Target, OBP7 from Eupeodes corollae: MKFFIILVTLVALTAAKYELKSREEWFNIQDYCDERFKVSPEFREKHKDDKYVPKEIFRTILCYLRGLELWNDSEGFSIDKLMVGLESVKDNIKNYNAVILRQSLAQCTSDKNTEGIAPFDWAYRCFKCFTDNRYIMEAFKVATFYKEDKKDADE

Starting minibinder, 67 residues: MSEEEEKAAVLAAVIFFIFHGRGPYRMSDEEIEEYIRQADEIEDDPTPVAIVYRFNAEMLRRWRRRQ

A model of the two together, with the target as the first chain:
């Protein structure tokens, strides 16, 4: 079952195309979401080391995800779109394996038992599942530790 | 780099901004300043990862202006 689903998903990725957001469209989404869902600097500092992002901050994140069409309240996360972004920088992702990464994402998103669960809570559940998976989080770190990446290169 | 390659690199940058535990909601002002400084040091690098760095720096600048 899972092996067949993985194969079908890989074929769909190679055959499916969709419109990506432009730089300007993304900045418009960012500006809208950041204006609507603000949190105080004190709240951010208090919670910056929490294992899971607080729901108050996740409202902004979900706003981004909806605007980018990475998340849809009916269908959930778009693994295909996540993979398009990650593939563009795969040479900078340690131990990149597209099949394993897609399977790992699917394990977090495949539970469609959403009866009685608001879309926000469904998205948050998926987001926490990603946070708990070290392989996913390593892929999501692409070009992210600017200070350490720069310092290591100088060494 | 083609327009489609640039859009894919932008999407990669947004994945960092959204999912990584060091996005703007987890970064101190000092960390944001340092990120922007480091991104400015690679302004002419055409590789996808350098585009991601510079795009993230611009997202951080815009985020700060609204605070």
């Amino acid at each position: 079952m899972k092996f067949f689903i993985i194969l079908v998903t890989l074929v769909a990725l190679t055959a499916a195309k969709y419109e990506l957001k432009s730089r300007e469209e993304w900045f418009n989404i960012q500006d809208y979401c950041d204006e609507r869902f603000k949190v105080s600097p004190e709240f951010r500092e208090k919670h910056k080391d929490d294992k899971y992002v607080p729901k108050e901050i996740f409202r902004t994140i979900l706003c981004y995800l909806r605007g980018l069409e990475l998340w849809n309240d009916s269908e959930g996360f778009s693994i295909d779109k996540l993979m398009v972004g990650l593939e563009s920088v795969k040479d900078n992702i340690k131990n990149y394996n597209a099949v394993i990464l897609r399977q790992s994402l699917a394990q977090c998103t495949s539970d469609k038992n959403t009866e009685g669960i608001a879309p926000f809570d469904w998205a948050y559940r998926c987001f926490k599942c990603f946070t708990d998976n070290r392989y996913i989080m390593e892929a999501f770190k692409v070009a992210t530790f600017y200070k350490e990446d720069k310092k290591d290169a100088d060494e | 780099m083609s327009e489609e390659e640039e859009k894919a690199a932008v999407l990669a940058a947004v994945i960092f901004f959204i999912f990584h535990g060091r996005g703007p909601y987890r970064m101190s002002d000092e960390e944001i300043e340092e990120y922007i400084r480091q991104a400015d040091e690679i302004e002419d690098d055409p590789t996808p990862v350098a585009i991601v760095y510079r795009f993230n720096a611009e997202m951080l600048r815009r985020w700060r202006r609204r605070q």

In the starting model, the binder's first helix lay along a largely hydrophobic surface that included target Y64, L65, L82, F127 and F140. The loop after it reached target V53, I57 and I61. The third helix met target A143 and Y146 at one end and target F27, D31 and D34 at the other. All structures and binding outcomes described here were computed, not measured.

Trial 1 paired F16Q with Q38L and left the modeled complex about as stable as the starting design, the initial reference. Binder Q16 still lay against target T144, as the phenylalanine had, and added a hydrogen bond to its backbone. Binder L38 lost the glutamine's contact with target K147. The polar gain may have offset that loss, or neither may have mattered much. The reference was unchanged.

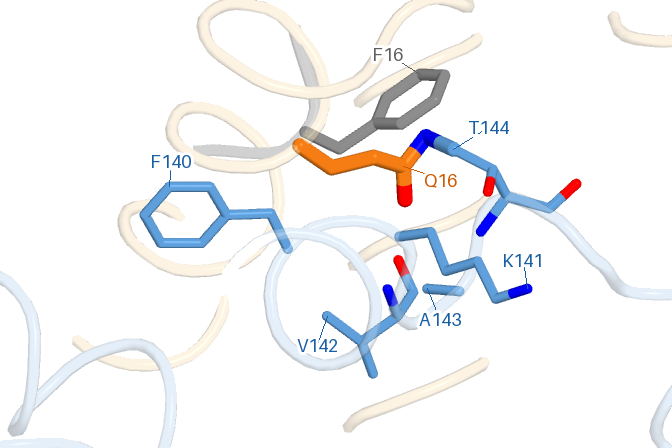
F16Q beside target F140 to T144, with the old side chain gray, the new one orange and target residues blue. The close-ups each come from a single predicted structure, whose polar contacts are dashed; the text follows the consensus of the predictions, so the two can differ.

In trial 2, the predicted effect of R22Y with V49Y was neutral. Binder position 22 left target F145 for V53 and F127, and hydrogen bonded to the backbone of target K51. Binder Y49 touched target N92 and A143 just as valine had, so the larger ring found no new partner. The pair was not kept.

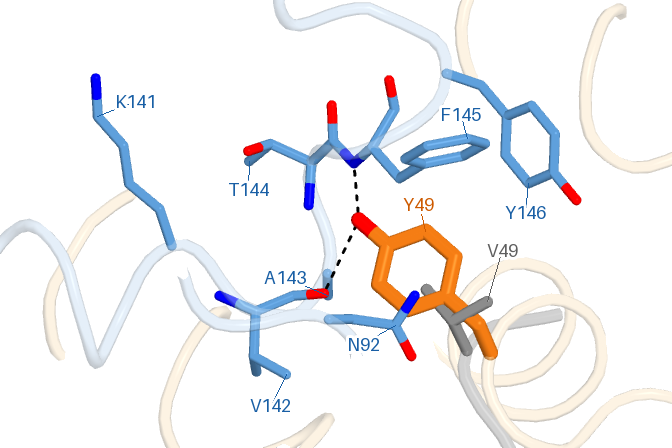
V49Y near target N92 and K141 to Y146.

The trial 3 binder, with M27I and V49Y, was predicted to match the reference. Binder position 27 only grazed target R44 with either side chain. This time binder Y49 kept target N92 and traded A143 for Y146, while binder Y53 gained target F145 and binder F19 lost target L82. Contacts were reshuffled without a net benefit, and neither mutation was retained.

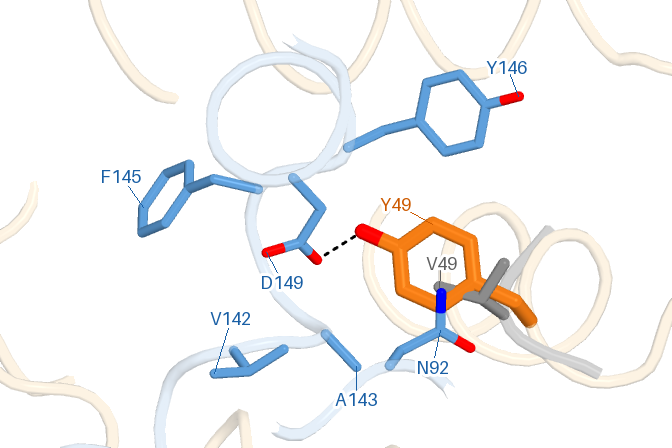
V49Y with target N92, A143, F145 and Y146.

When I15L and R62Q were modeled in trial 4, the stability of the complex was essentially unaffected. Binder L15 preserved the isoleucine's hydrophobic contacts with target L82, L86 and F140 and added G85. Binder Q62 replaced a salt bridge to target D31 with a hydrogen bond and stayed against target F27, while binder E58 paired with target R23. Both substitutions kept the old partners, which probably explains the tolerance. The reference stood.

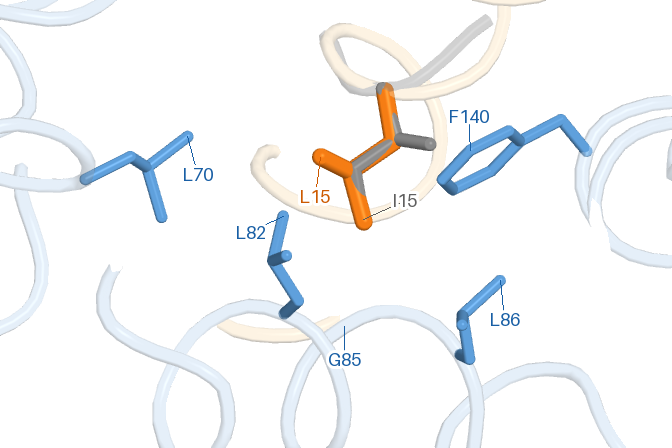
I15L among target L70, L82, G85, L86 and F140.

Trial 5 tested R22Y alone, and its effect on predicted binding was an improvement. The binder's arginine had rested on target F145, whereas the tyrosine settled against target I61, and binder V49 lost target A143. An aromatic ring plausibly suits this nonpolar patch better than a charged group. However, the same mutation had made different contacts and brought no gain alongside V49Y, so that explanation is tentative. R22Y entered the reference.

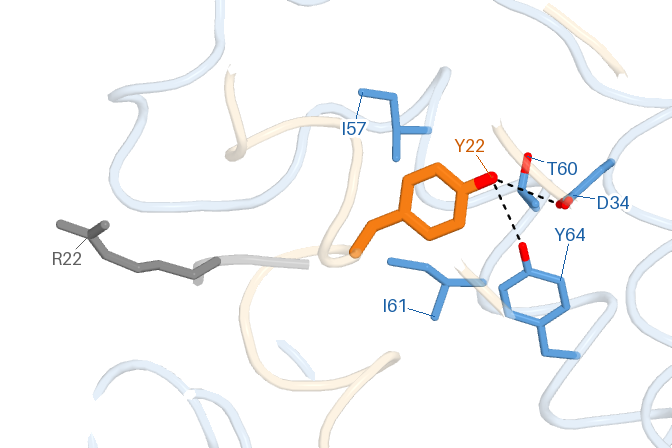
R22Y near target I57, T60, I61 and Y64, with the old binder laid onto the new pose.

With V10L and P24G, the trial 6 binder was predicted to outbind the reference. Binder V10 had touched target R23, and the longer leucine reached target W26, whose indole offers a broad nonpolar face. Binder G24 brushed target R44, where proline had made no lasting contact. Elsewhere, binder I15 gained target L86 and binder F17 gained target W26, while binder F16 moved from target L86, V89 and F140 to K141. Better coverage of the tryptophan or a more flexible loop could account for the gain, and the trial did not separate them. Both mutations were carried forward.

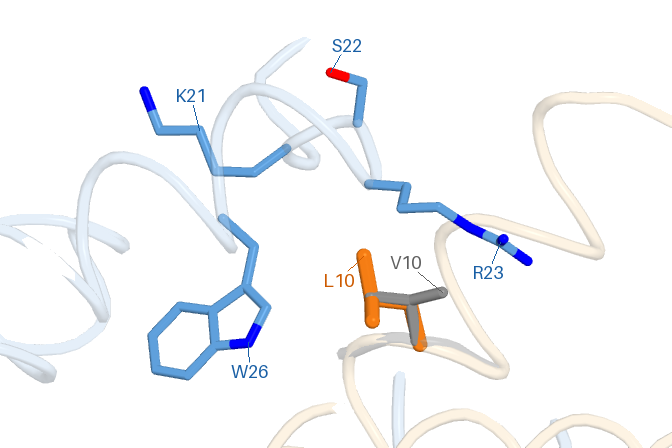
V10L beside target K21, S22, R23 and W26.

Modeling I18G in trial 7 destabilized the complex. Binder I18 had packed against target Y64 and L65, whereas glycine made only glancing contact with target I61 and F127. Binder F17 also lost target W26 and Q30, and new contacts from binder L11 and R26 did not compensate. Removing the side chain probably left a hydrophobic gap, and glycine may also have loosened the helix. The isoleucine stayed.

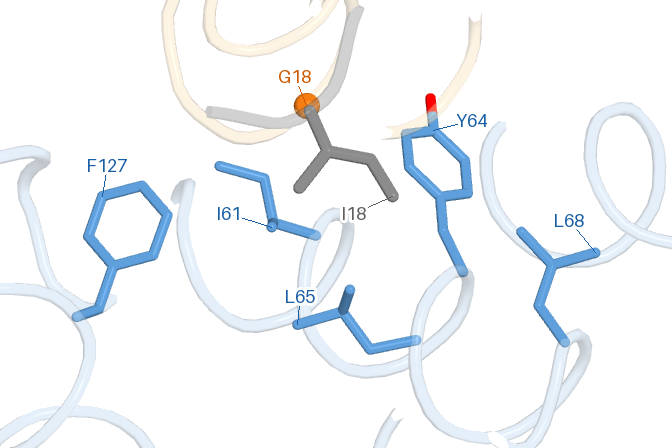
I18G facing target I61, Y64, L65, L68 and F127.

In trial 8, S2T with Y53F had a neutral effect on computed binding. Binder position 2 made no sustained contact in either form. Binder Y53 had lain against target T144, F145 and Y146, but phenylalanine only skimmed the latter two, and binder A50 lost target Y146. This packing appeared to contribute little. Neither mutation was adopted.

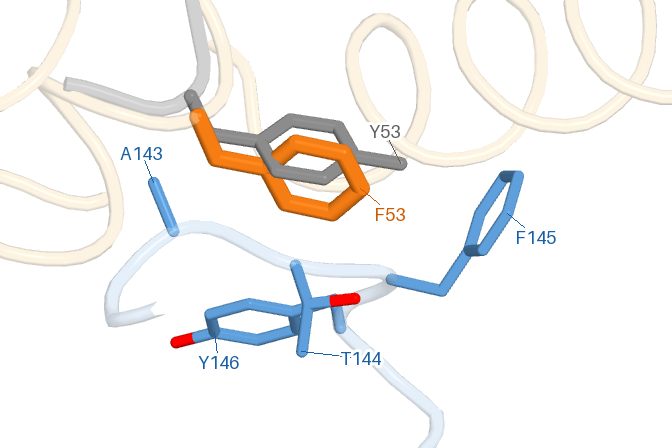
Y53F beside target A143 to Y146.

The S28L binder of trial 9 was predicted to perform on a par with the reference. Serine and leucine alike sat at the fringe of target R44, so the added hydrophobic surface had little to cover. Binder E6 lost its salt bridge to target R23 and binder Y35 lost its contacts with target A143 and T144, without evident cost. The serine remained.

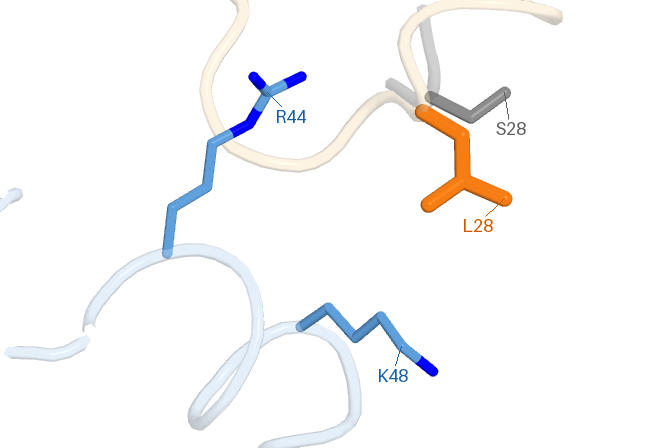
S28L near target R44 and K48.

When trial 10 combined Q38R with Y53F, the modeled complex was about as stable as before. Binder Q38 had no persistent partner in this reference, and arginine just reached target Y146. Binder F53 held on to target Y146 but gave up T144 and F145. Again the tyrosine's hydroxyl seemed dispensable, and the reference did not change.

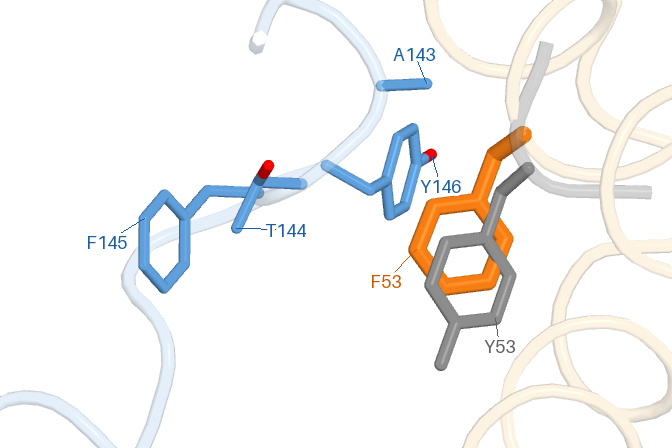
Y53F with target A143, T144, F145 and Y146.

The predicted effect of H20G in trial 11 was neutral. Binder H20 had leaned on target K141, a contact that glycine all but lost. Binder I18 gained target F127, while binder E6, Y22 and Y35 each gave up an interaction. The contrast with I18G suggests that this helix could spare a side chain beside a lysine more easily than one against hydrophobic residues. H20G was not taken forward.

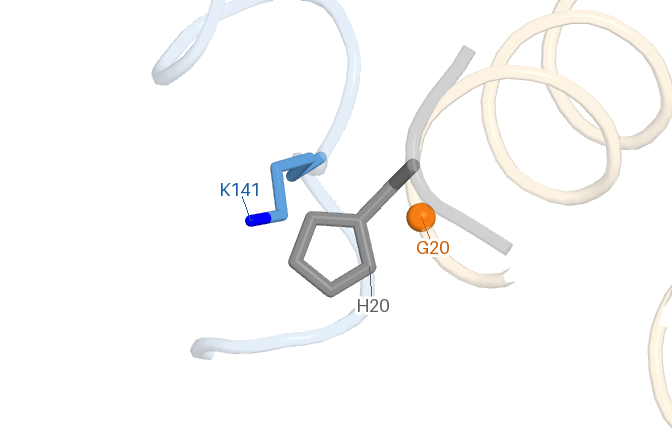
H20G next to target K141.

The trial 12 binder, carrying F16L and Y25D, was predicted to underperform the reference by a wide margin. Binder L16 kept target T144 and exchanged K141 and A143 for F140. Binder Y25 had packed against target V39, R44 and I57, with a backbone hydrogen bond to R44. Aspartate formed a salt bridge with that arginine but lost the valine and the hydrogen bond. Binder I15, F17 and F19 lost target L86, Q30 and F77, respectively, although other contacts appeared.

Since position 16 had accepted glutamine, Y25D is the likelier cause: a small carboxylate beside target I57 would be costly to desolvate and a poor substitute for a ring. Neither mutation was tested alone, and both were discarded.

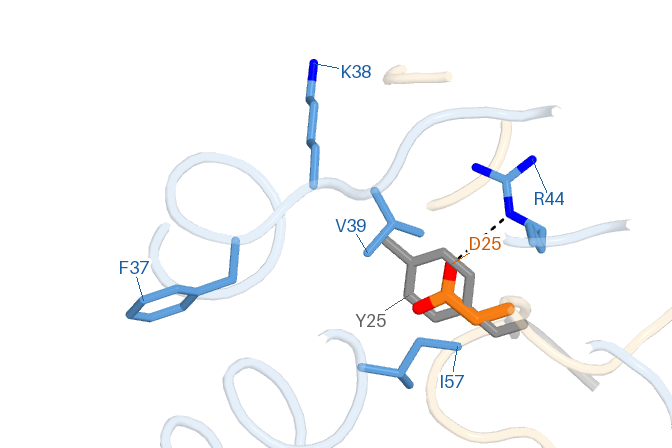
Y25D among target F37, K38, V39, R44 and I57.

Modeling Y53G with E58Y in trial 13 left the complex's stability about the same. Glycine removed the packing of binder position 53 on target T144, F145 and Y146. Binder Y58 lay on target F27, as the glutamate had, and binder V14 lost target L68. Unless the new tyrosine masked a loss, the ring at position 53 was not needed. The reference was retained.

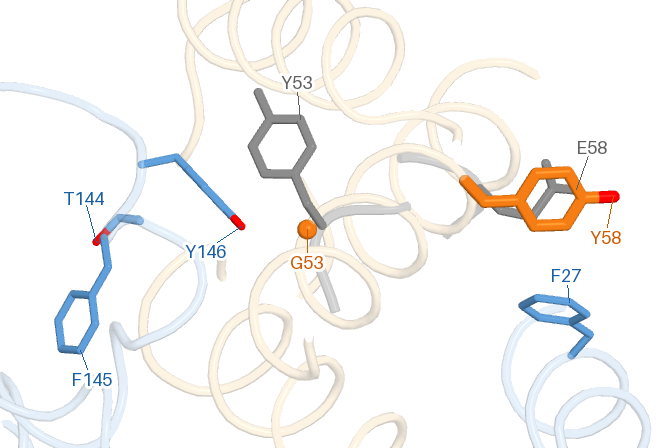
Y53G and E58Y with target F27, T144, F145 and Y146.

In trial 14, F55V with R66Q was neutral for predicted binding. Binder V55 nearly lost the phenylalanine's contact with target R23. Binder R66 had formed salt bridges with target D31 and E35, and glutamine instead hydrogen bonded to their backbones and to target K38. Binder I42, D45 and A50 also let go of target Y146. As with R62Q, a neutral polar side chain seemed adequate at this acidic patch. The pair was set aside.

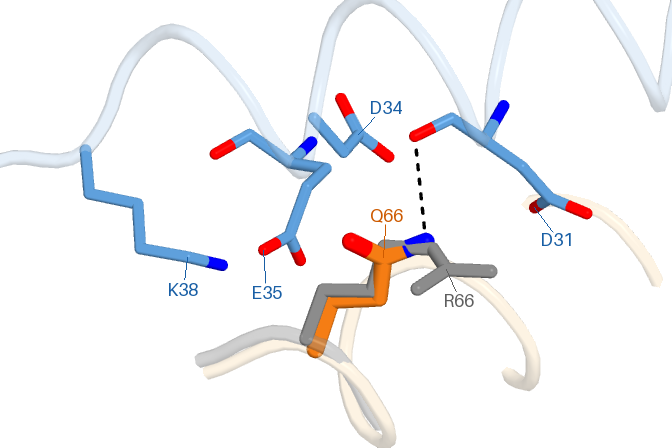
R66Q facing target D31, D34, E35 and K38.

The F16M binder of trial 15 was expected to bind about as well as the reference. Methionine kept the contacts of binder F16 with target K141 and A143 and swapped T144 for V142, while binder Y35 lost target T144. A flexible nonpolar chain apparently followed this stretch as well as a ring did, which further pointed to Y25D in trial 12. The phenylalanine stayed.

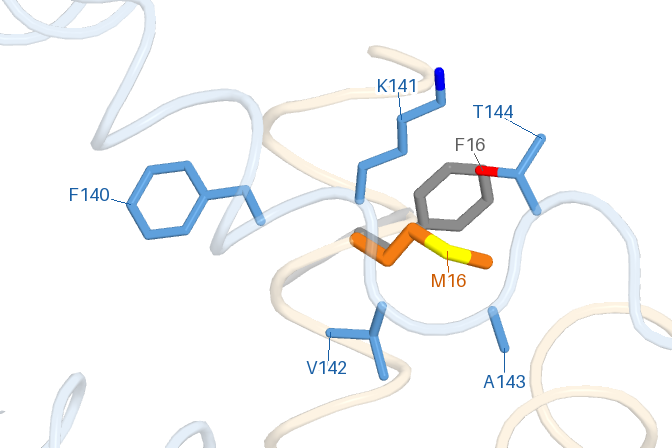
F16M along target F140 to T144.

When A9L and V14Q were modeled in trial 16, the complex was stabilized. Binder A9 had hardly reached target S88, and leucine packed against it. Binder Q14 kept the valine's contacts with target W26 and L68, with no new hydrogen bond to explain a benefit. Binder L11 gained target L20, and binder M59 lost its packing on target Q30. The leucine's reach may have helped, as may glutamine's greater preference for helices over valine's, but neither mutation was isolated. Both joined the reference.

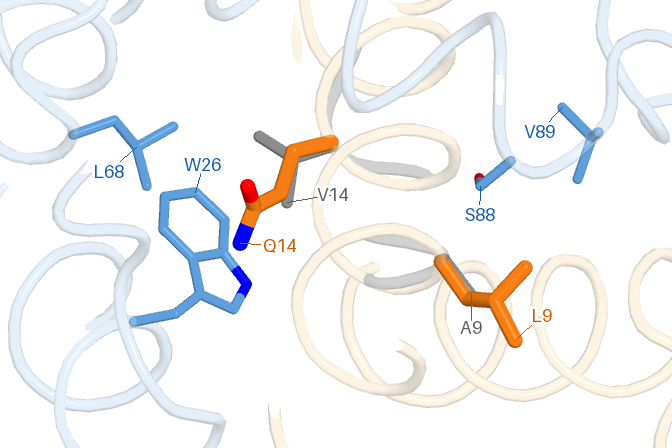
V14Q and A9L with target W26, L68, S88 and V89.

Trial 17 restored the original arginine with Y22R, and the predicted effect was neutral. Binder Y22 had packed on target V53 and F127 and hydrogen bonded to the V53 backbone. Arginine bonded to the backbones of target D50 and K51 and lay against target Y52 and V53. These contacts differed from its starting ones and may have made up for the ring, so the advantage in trial 5 seems to have depended on context. The tyrosine remained in the reference.

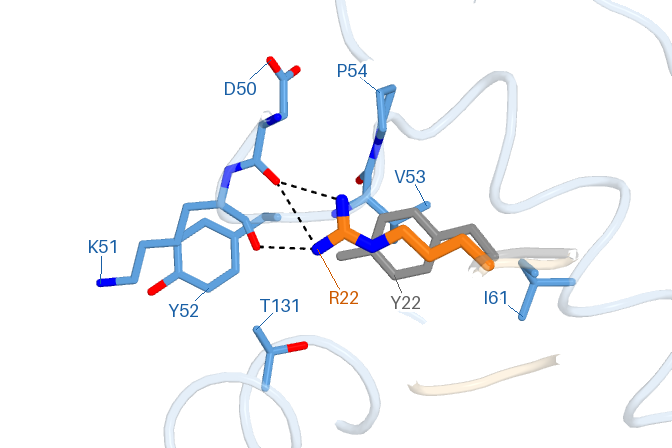
Y22R near target D50 to P54, I61 and T131.

The trial 18 binder, with F17Y and E58D, was predicted to equal the reference. Binder Y17 kept the ring's contacts with target W26 and Y64, and its packing on target Q30 became a hydrogen bond. Binder D58 left target F27 for a salt bridge with target R23. The new polar interactions may only have repaid the cost of displacing water. Neither mutation was kept.

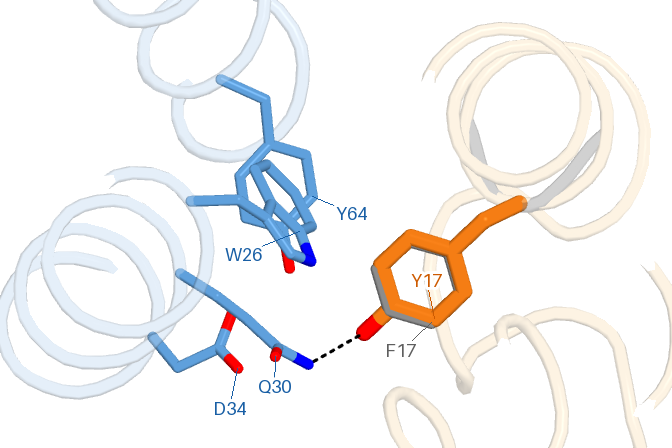
F17Y among target W26, Q30, D34 and Y64.

Modeling F17L with Y53D in trial 19 left stability largely unaffected. Binder L17 retained target W26 but lost Q30 and Y64. Binder D53 hydrogen bonded to target T144 and still touched F145, while target Y146 passed to binder F16 and H20. Binder F16 in turn left target K141 and T144. The target's loop seemed able to accept several arrangements, and the reference held.

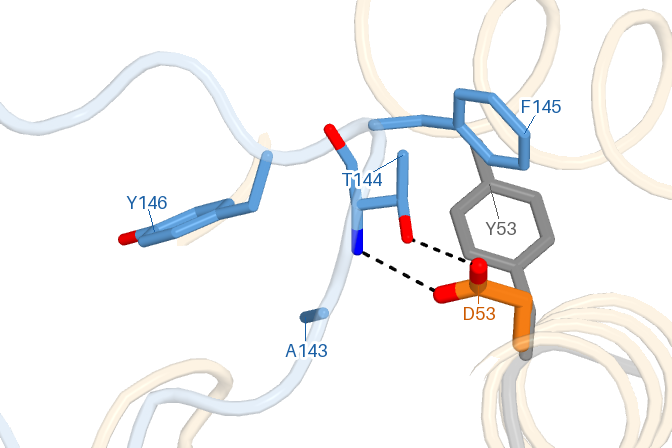
Y53D beside target A143 to Y146.

The best design overall came from trial 16 and carried A9L, V10L, V14Q, R22Y and P24G. It was predicted to bind far better than the start, with a confidently modeled interface.

Final sequence: MSEEEEKALLLAAQIFFIFHGYGGYRMSDEEIEEYIRQADEIEDDPTPVAIVYRFNAEMLRRWRRRQ

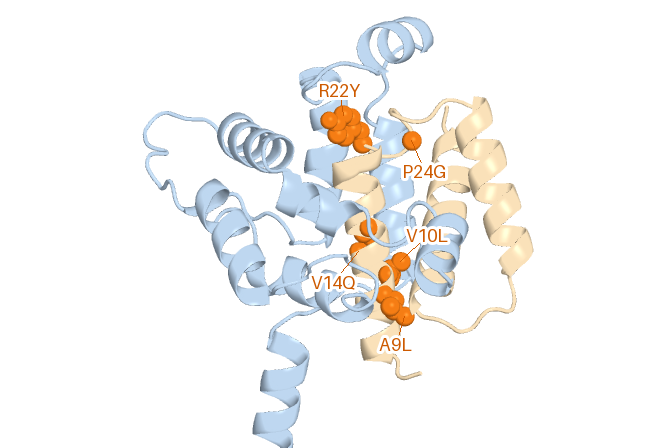
The final complex, with the target pale blue, the binder pale orange and side chains that differ from the start as orange spheres.

For this target, the predictions favor a helix with a well-filled hydrophobic face. Binder position 18 needs a nonpolar side chain against target Y64 and L65, and position 15 suits isoleucine or leucine against target L82, L86 and F140. Binder F19, set among target F77, F127 and F130, and binder L11, against target L70, also look central, though neither was mutated. Leucines at binder positions 9 and 10 extend the face toward target S88 and W26, but their benefit was seen only together with Q14 and G24, respectively. In the binder's loop, the models favor keeping Y25 against target V39, R44 and I57, and give Y22 a context-dependent advantage.

Binder positions 16, 17, 20, 53 and 58 appear permissive, and either 62 or 66 can be glutamine in place of arginine. The predictions argue against glycine at position 18 and, with less certainty about the cause, against trading the ring at position 25 for a small charged group, even one that gains a salt bridge.